A nanobody against the sporulation protein SsgA

Target, the sporulation protein SsgA from Actinomycetota (possibly one domain of it): MSVIDDVDLRLVVPGDEGVQLTATLRFEASDPFAVEATFRAGAESISWVLGRDLLADGLHGDCGEGDVRVWPTVDRGRHVVMLQLSSPDGSALLAADATGLDAFLRRTYEAVPLGFEGDHLDLDSVVAKLLT
Binder, the starting nanobody: QVQLQESGGGLVQAGGSLRLSCAASGSVDPGASMGWYRQAPGKQREFVAISIMKLSVYAGSVKGRFTISRDNAKNTVYLQMNSLEPEDTAVYYCNVQQNDEDYWGQGTQVTVSA

In silico complex, binder last:
Amino acid sequence: MSVIDDVDLRLVVPGDEGVQLTATLRFEASDPFAVEATFRAGAESISWVLGRDLLADGLHGDCGEGDVRVWPTVDRGRHVVMLQLSSPDGSALLAADATGLDAFLRRTYEAVPLGFEGDHLDLDSVVAKLLT
Amino acid sequence: QVQLQESGGGLVQAGGSLRLSCAASGSVDPGASMGWYRQAPGKQREFVAISIMKLSVYAGSVKGRFTISRDNAKNTVYLQMNSLEPEDTAVYYCNVQQNDEDYWGQGTQVTVSA
Repeated sequence: MSVIDDVDLRLVVPGDEGVQLTATLRFEASDPFAVEATFRAGAESISWVLGRDLLADGLHGDCGEGDVRVWPTVDRGRHVVMLQLSSPDGSALLAADATGLDAFLRRTYEAVPLGFEGDHLDLDSVVAKLLT
Repeated sequence: QVQLQESGGGLVQAGGSLRLSCAASGSVDPGASMGWYRQAPGKQREFVAISIMKLSVYAGSVKGRFTISRDNAKNTVYLQMNSLEPEDTAVYYCNVQQNDEDYWGQGTQVTVSA
């Protein structure tokens, strides 16, 4: 079971209002702790795996895990969730539409509720492998 | 510290091409973003293109006509400008961003005549 949606974002750049981008968010029930975000610019893209609960917590307050920091704010009169992504290839600051991100996350929690992630992992195949 | 030197500006007729270069010296991180901005007389400086996290991102007004590229061995960013229009006339500025600091060049003039 997959939940897939596009979310509008703005790439923050020095000395300008920023650049509109779109990310495709993908959630798989078989990997219920993760959201894959694919950021697209023309024919190029990069993908990040983000914590589902980190994104959900970032709708309400400052949080971070490893190379990702997430916090809510108001940007140009609109509610956004800021994403600060860091890697050896560089860092970026993105302002994601909060309404779109919230709607996506709600669909993921309808598919795999908070606290029930263990029921959806492919743990049974791992345990069966060990018992053989 | 990072110091930036732009070159390659000049006068060109509409439909022509120019290639801008910006050489960065000093302590430039491999992960730094490098980009181009421009300012026409009486207008605010505007974004043109940026190379960030292995993506090339463009302003809508230049998409398809301009190409940003970088040579990390030389700490140099380029802007290939094709199909130039009079509206592209501006001072073009190089920017490097790293560690929450912005570094700017002094700019190079590009003038596109009708």

The site on SsgA joins two kinds of surface. Strand residues L11, V19, I46, W48 and A92 offer mostly apolar surface, with E44 adding a negative charge. Loop residues V13, P14 and D16 lie at one side, and D89 and G90 at another. Binder residues are numbered sequentially along the chain shown.

The starting nanobody meets this site mainly with CDR2. There, I52 rests on L11 and A92; M53 covers W48, G90, S91 and A92; K54 forms a salt bridge with D89; L55 sits against E44, S45 and I46; the backbone of S56 hydrogen-bonds to E44; and V57 lies on L11 and V19. Framework residues Y37, F47 and W104 and CDR3 residues Q97 and D102 cover the P14 side.

The structures and the effects on binding given here all come from a prediction model, and none has been measured in a laboratory. The template is the best design so far, and each step is compared with it.

Q: What do the replacements M53L and V57D in CDR2, with N95L in CDR3, do to the starting template?

A: Together they are predicted to be strongly deleterious, so the template stays as it is. M53 covers W48, G90, S91 and A92, V57 lies on L11 and V19, and N95 only grazes P14. With the replacements, the model no longer settles on a trustworthy placement. V57D probably contributes, since it puts a negative charge against apolar L11 and V19, but the three effects cannot be separated.

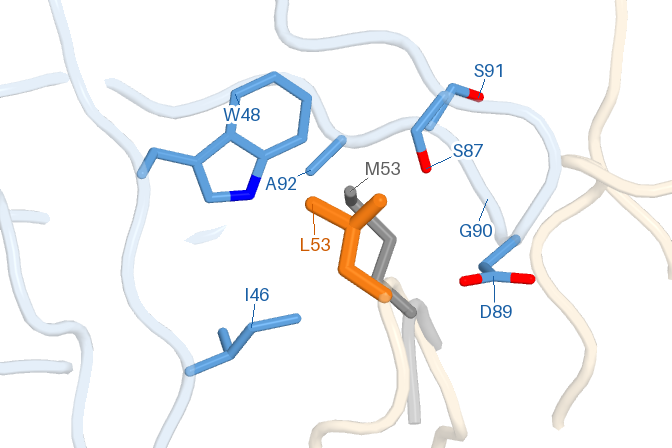
M53L in close-up, with the old side chain gray, the new one orange and target residues blue, including W48, G90, S91 and A92. Here and below, any dashes link polar atoms that lie close in one sampled model; the description keeps to bonds found in a majority of the models.

Q: What follows from G31L in CDR1 combined with M53V and L55Y in CDR2?

A: This set is computed to be highly unfavorable, and the template is kept. G31 makes only slight contact with the target's P88 to S91 loop, while M53 and L55 hold larger patches, L55 against E44, S45 and I46. None of the new side chains has a dependable position in the prediction. One possible factor is that valine is shorter than methionine and reaches less of the surface around W48, though the step does not isolate it.

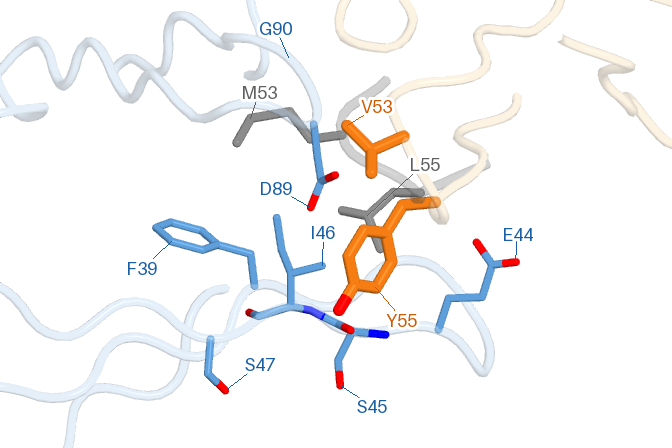
M53V and L55Y laid onto the earlier design's pose, near target residues E44, S45, I46, D89 and G90.

Q: How does the template respond to I52L and S56A in CDR2 together with Q97W in CDR3?

A: It is predicted to bind far more weakly, and the three replacements are dropped. Before the change, I52 rests on L11 and A92, the backbone of S56 bonds to E44, and Q97 touches P14. Afterward the model cannot place the binder with confidence. I52L and S56A are both modest changes and Q97W is a bulky one, but the contacts do not show which of them matters.

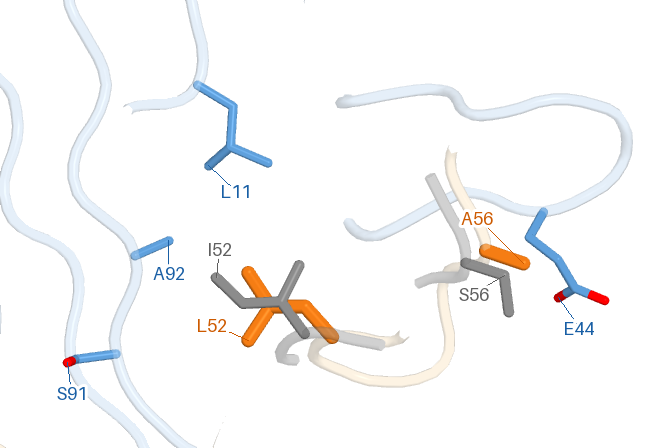
I52L and S56A in close-up, with target residues L11, E44, S91 and A92.

Q: What does L55E, a single replacement in CDR2, do?

A: It is computed to be strongly unfavorable, so L55 remains in the template. The leucine lies against E44, S45 and I46 of the target, and the glutamate has no reliable pose there. A likely reason is charge: the new side chain is negative, as is E44, and it gives up the apolar contact with I46.

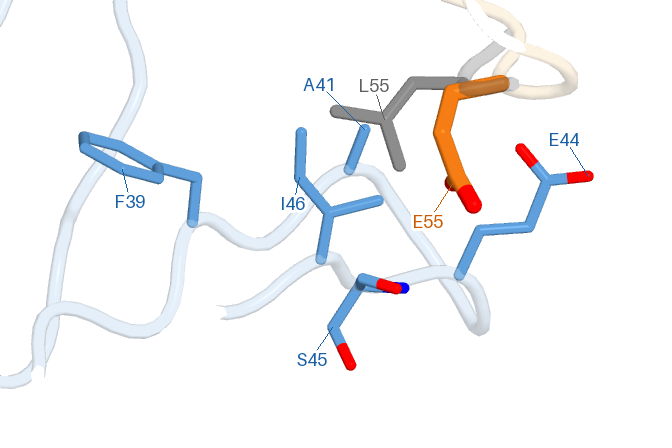
L55E laid onto the earlier design's pose, with target residues F39, A41, E44, S45 and I46.

Q: What is the effect of Y58R, near the end of CDR2?

A: The replacement is predicted to be deleterious, and the template does not change. Y58 has only a marginal contact with V19 of the target, and R58 has no lasting one. Arginine's charge probably gains nothing beside an apolar valine, but so small a change in contact explains the result only in part.

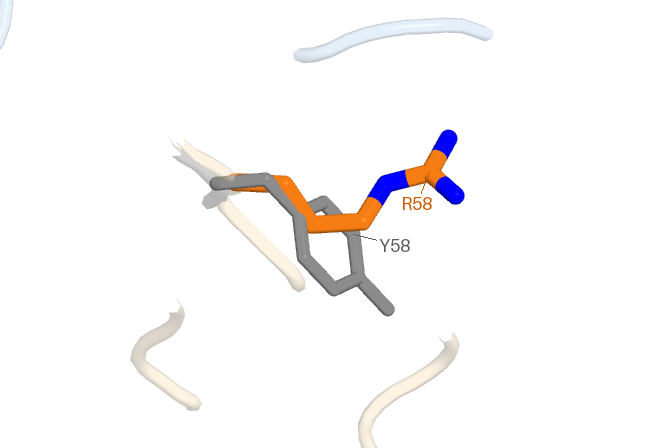
Y58R in close-up, with no target residue near enough to be drawn.

Q: What happens when CDR3 takes N95V, Q97I and D102L at once?

A: The trio is predicted to be beneficial, and all three replacements enter the template. I97 and L102 both rest on the target's P14, as Q97 and D102 do before them, while V95 has no stable target contact. Elsewhere the side chain of S56 gains a hydrogen bond to E44, F47 loses its backbone bond to D16, and W104 leaves P14. Apolar side chains plausibly suit a proline better than polar or charged ones, but the credit belongs to the set.

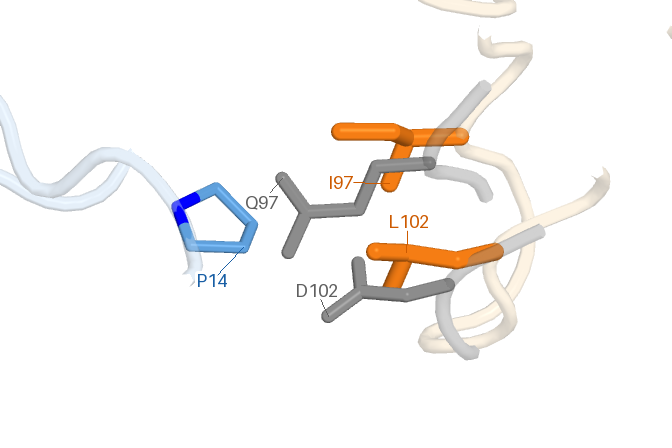
Q97I and D102L in close-up, beside target residue P14.

Q: On this updated template, what do K54H, L55N and S56Y do in CDR2?

A: The combination is computed to be highly unfavorable and is not carried forward. K54 pairs with D89, L55 now covers A41 as well as E44, S45 and I46, and S56 bonds to E44 through both backbone and side chain. No replacement keeps a convincing pose. Asparagine is polar where leucine meets apolar A41 and I46, which may hurt, but three neighboring contacts change together.

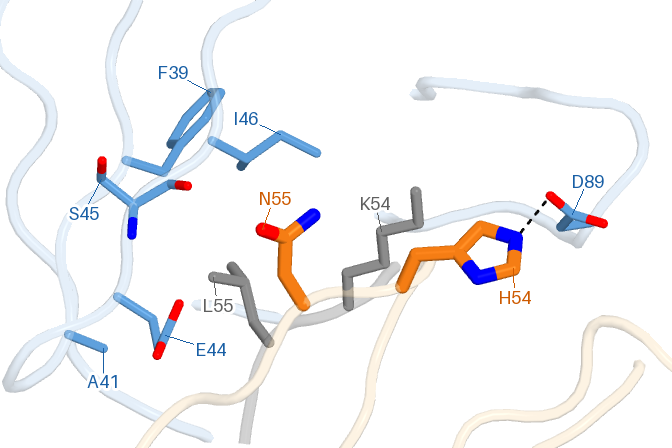
K54H and L55N in close-up, with target residues A41, E44, S45, I46 and D89.

Q: What do P30T in CDR1 and M53G and L55F in CDR2 bring?

A: As a group they are predicted to weaken binding greatly, and the template is retained. P30 lightly touches P88, whereas M53 covers W48, G90, S91 and A92, and L55 lies on A41, E44, S45 and I46. The model finds no secure arrangement for the variant. M53G is a reasonable suspect because glycine has no side chain to cover W48, though this step cannot separate it from the others.

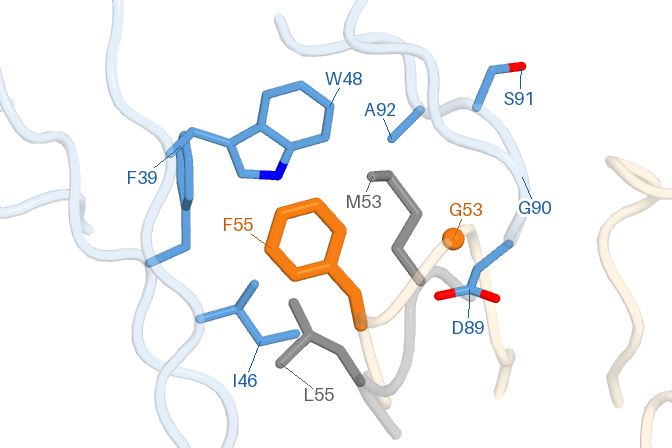
M53G and L55F in close-up, with target residues F39, I46, W48, G90 and A92.

Q: What if G31N in CDR1 is joined by L55R and Y58V in CDR2?

A: The result is computed to be much less favorable than the template, which stands. L55 provides the broadest of the three original contacts, on A41, E44, S45 and I46; G31 and Y58 add only light touches. All three new residues lack a credible pose. Arginine could in principle attract E44, yet no such pairing is confidently predicted, and the cause remains unassigned.

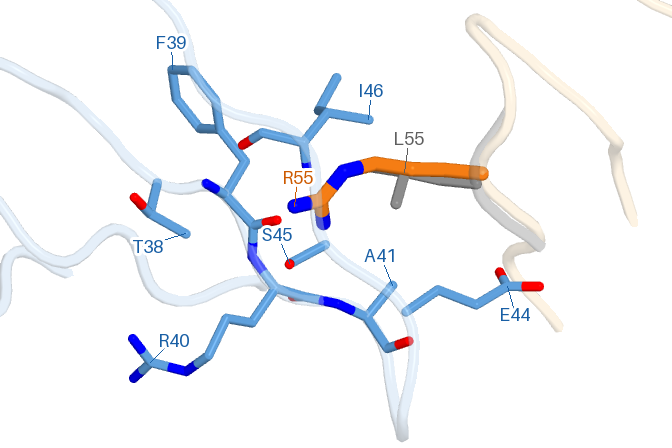
L55R laid onto the earlier design's pose, with target residues F39, A41, E44, S45 and I46.

Q: What does L55F do as the only replacement?

A: It is predicted to bind more weakly, so leucine stays. F55 keeps the contacts with A41, E44, S45 and I46 and adds F39. P30 also settles on P88, the backbone of G31 bonds to that of S91, and M53 reaches I46. Against these gains, F47 leaves V19, V57 leaves L11, and S56 loses its side-chain bond to E44. The larger ring may disturb its neighbors, an inference from those losses.

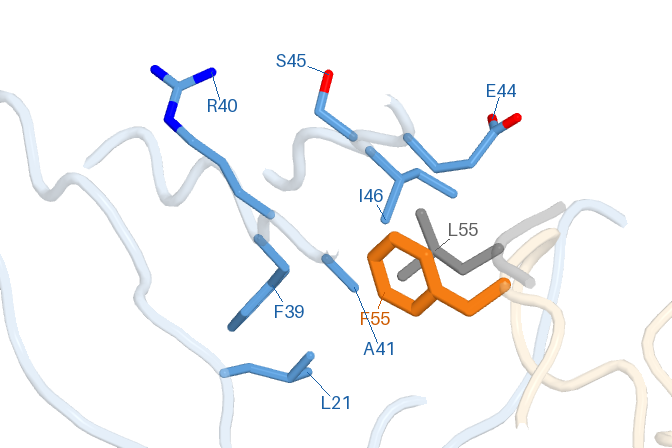
L55F in close-up, with target residues F39, A41, E44, S45 and I46.

Q: What does S56Y do on its own in CDR2?

A: It is computed to be unfavorable, and S56 is kept. In the template, S56 makes two hydrogen bonds to the target's E44, one from its backbone and one from its side chain. Y56 still lies against E44 but makes neither bond, and L102 in CDR3 moves off P14. The tyrosine's bulk probably displaces the close polar contact that the small serine allows.

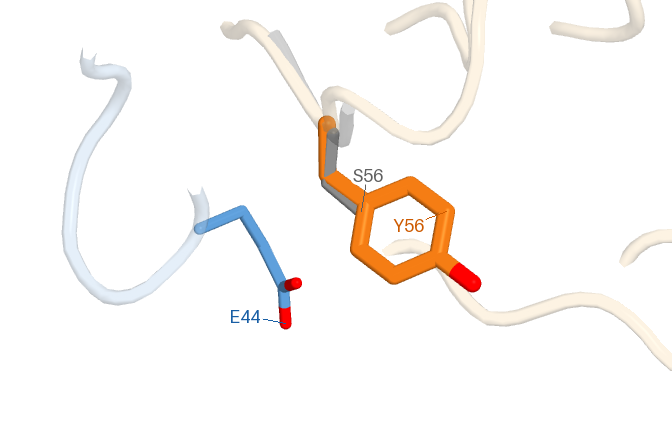
S56Y in close-up, beside target residue E44.

Q: How does G31R in CDR1 fare?

A: This replacement is predicted to be deleterious, and glycine remains in the template. G31 only skims P88, D89, G90 and S91, whereas the side chain of R31 hydrogen-bonds to the backbone of S87 and lies on P88 and G90. The contacts therefore improve on paper while the predicted binding does not, and nothing in them explains why.

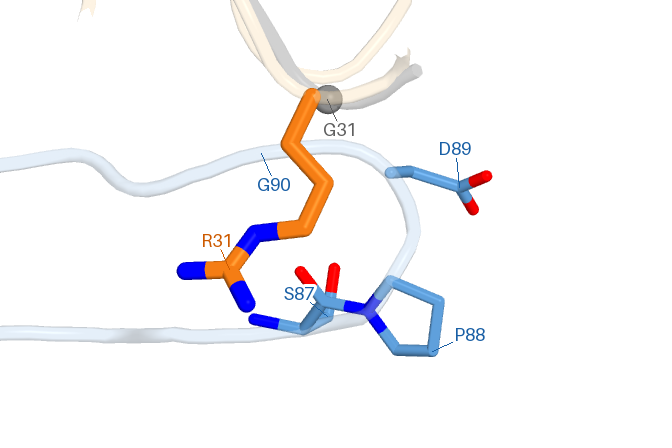
G31R in close-up, with target residues S87, P88, D89 and G90.

Q: What does S56G do at the position facing E44?

A: The template is predicted to bind more tightly than this variant, so serine stays. G56 keeps the backbone hydrogen bond to E44 but loses the side-chain one, because glycine has no side chain to make it. L55 also loses its contact with I46. The missing polar group is the likeliest reason for the decline.

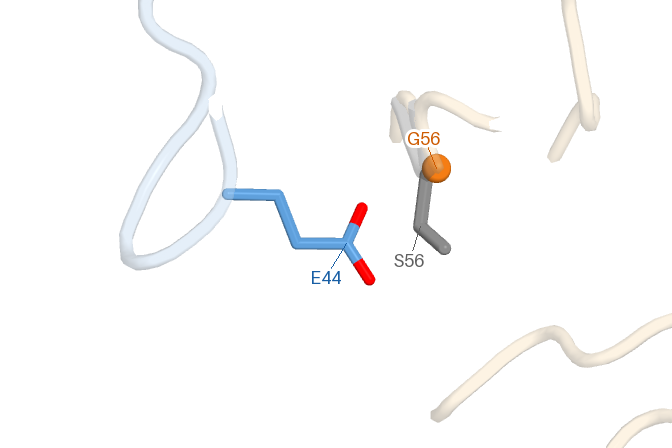
S56G in close-up, beside target residue E44.

Q: What comes of S33T in CDR1?

A: S33T is computed to be favorable, and T33 joins the template. S33 has only a faint contact with the target's S91, and T33 has no steady contact at all. Direct contacts therefore do not account for the gain. Threonine differs from serine by one extra methyl group, but how that helps is unclear.

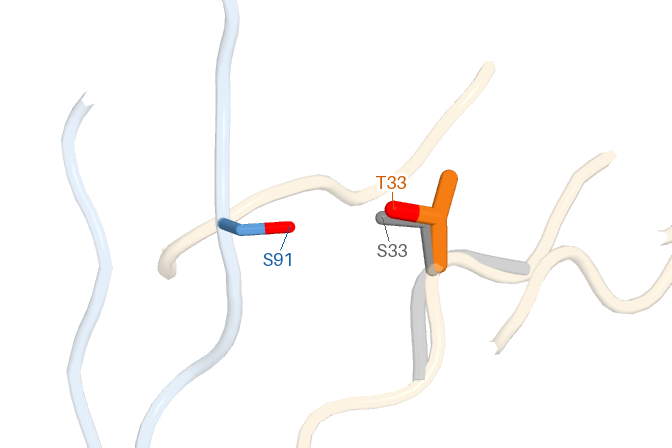
S33T in close-up, beside target residue S91.

Q: With T33 in place, what does M53Y do in CDR2?

A: It is predicted to be strongly deleterious, and methionine is retained. Y53 touches more of the target than M53 does, adding I46 and D89 and hydrogen bonds from its side chain to the backbone of L85 and G90. But K54 loses both its contact and its salt bridge with D89. Losing that charge pair may outweigh the new contacts.

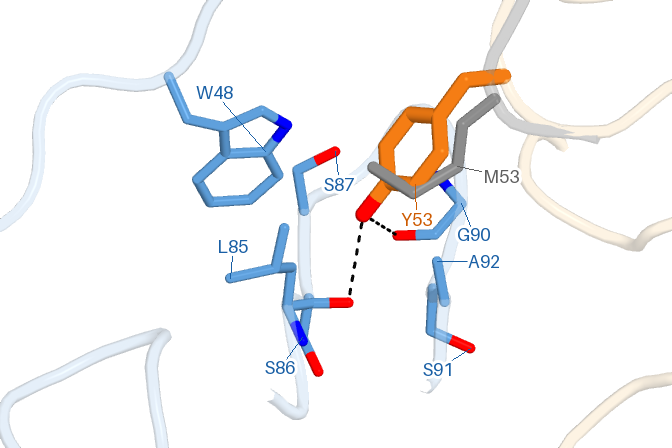
M53Y in close-up, with target residues W48, L85, G90, S91 and A92.

Q: What is the outcome of L55Q, which is close to leucine in size but polar?

A: The variant is computed to be far less favorable, and the template keeps L55. Leucine covers A41, E44, S45 and I46, while the model offers no firm pose for Q55. The likely reason is polarity, since glutamine's amide is poorly matched to the apolar surface of A41 and I46.

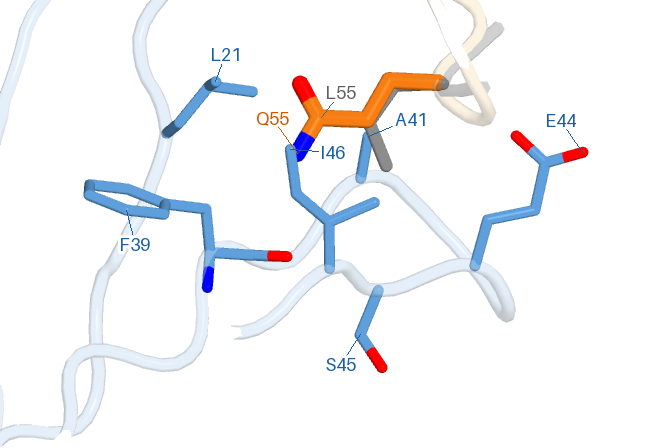
L55Q laid onto the earlier design's pose, with target residues F39, A41, E44, S45 and I46.

Q: What does S56Y do when tried again, now with T33 in the template?

A: It is predicted to bind much more weakly, and S56 is kept once more. Y56 has only a passing contact with A41 and E44, and both hydrogen bonds from S56 to E44 are gone. As in the earlier test of this replacement, the bulky ring seems a poor substitute for a small polar side chain.

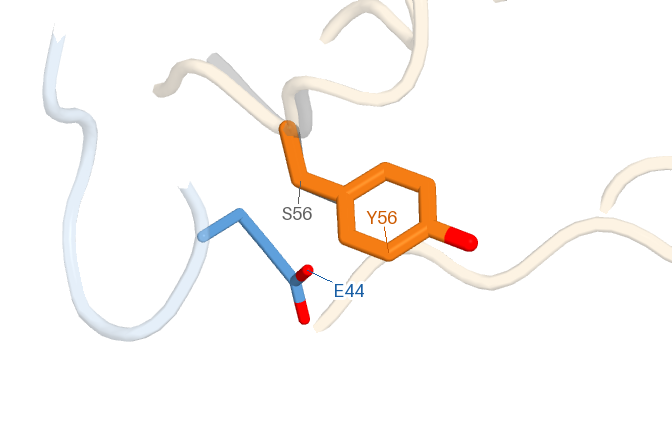
S56Y in close-up on the template carrying T33, beside target residue E44.

Q: What does M53S do, with a short polar side chain in place of methionine?

A: The replacement is predicted to be highly deleterious, leaving the template unchanged. M53 covers W48, G90, S91 and A92, and S53 has no well-defined pose. Serine is probably too short and too polar to replace methionine's apolar contact with W48 and A92.

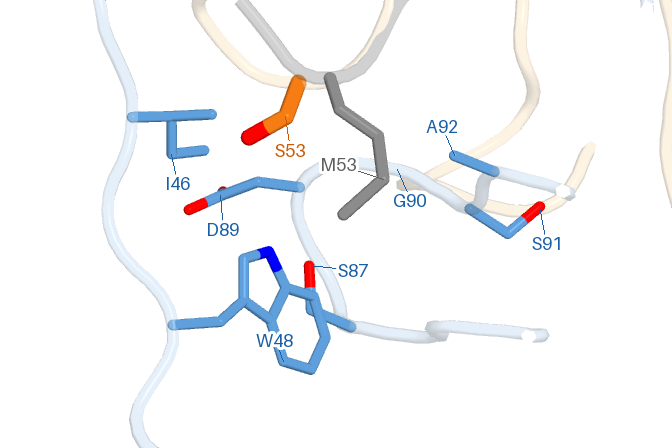
M53S in close-up, with target residues I46, W48, G90, S91 and A92.

The last template is the overall best. It carries S33T, N95V, Q97I and D102L, and is predicted to bind far more tightly than the starting nanobody.

Final nanobody: QVQLQESGGGLVQAGGSLRLSCAASGSVDPGATMGWYRQAPGKQREFVAISIMKLSVYAGSVKGRFTISRDNAKNTVYLQMNSLEPEDTAVYYCVVIQNDELYWGQGTQVTVSA

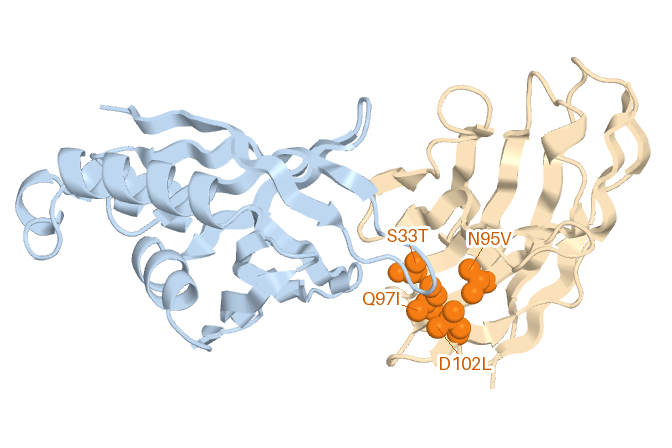
The whole final complex, with SsgA pale blue, the nanobody pale orange and the side chains that differ from the start shown as orange spheres.

What does this target want from a binder? The predictions favor a CDR2 that alternates apolar and polar contacts. At position 55, leucine suits A41, I46 and the surface beside E44. Glutamate and glutamine are each strongly unfavorable alone, and phenylalanine is also worse; tyrosine, asparagine and arginine appear only in failed combinations. At 53, methionine is favored over W48 and A92. Serine and tyrosine are much worse alone, so neither a short side chain nor simply more contact is enough.

At 56, a small side chain that can hydrogen-bond to E44 is favored: glycine loses that bond, and tyrosine is worse in both single tests. K54 is worth keeping for its salt bridge with D89, although K54H is tested only alongside other replacements. The same caution covers apolar I52 and V57, which rest on L11 with A92 or V19.

Near P14, the predictions favor the apolar set V95, I97 and L102, with credit shared among them. At the edges, G31R and Y58R are unfavorable, so added charge there is best avoided. T33 is favored for reasons the contacts do not show. More broadly, a new contact is worth little if it costs an established one.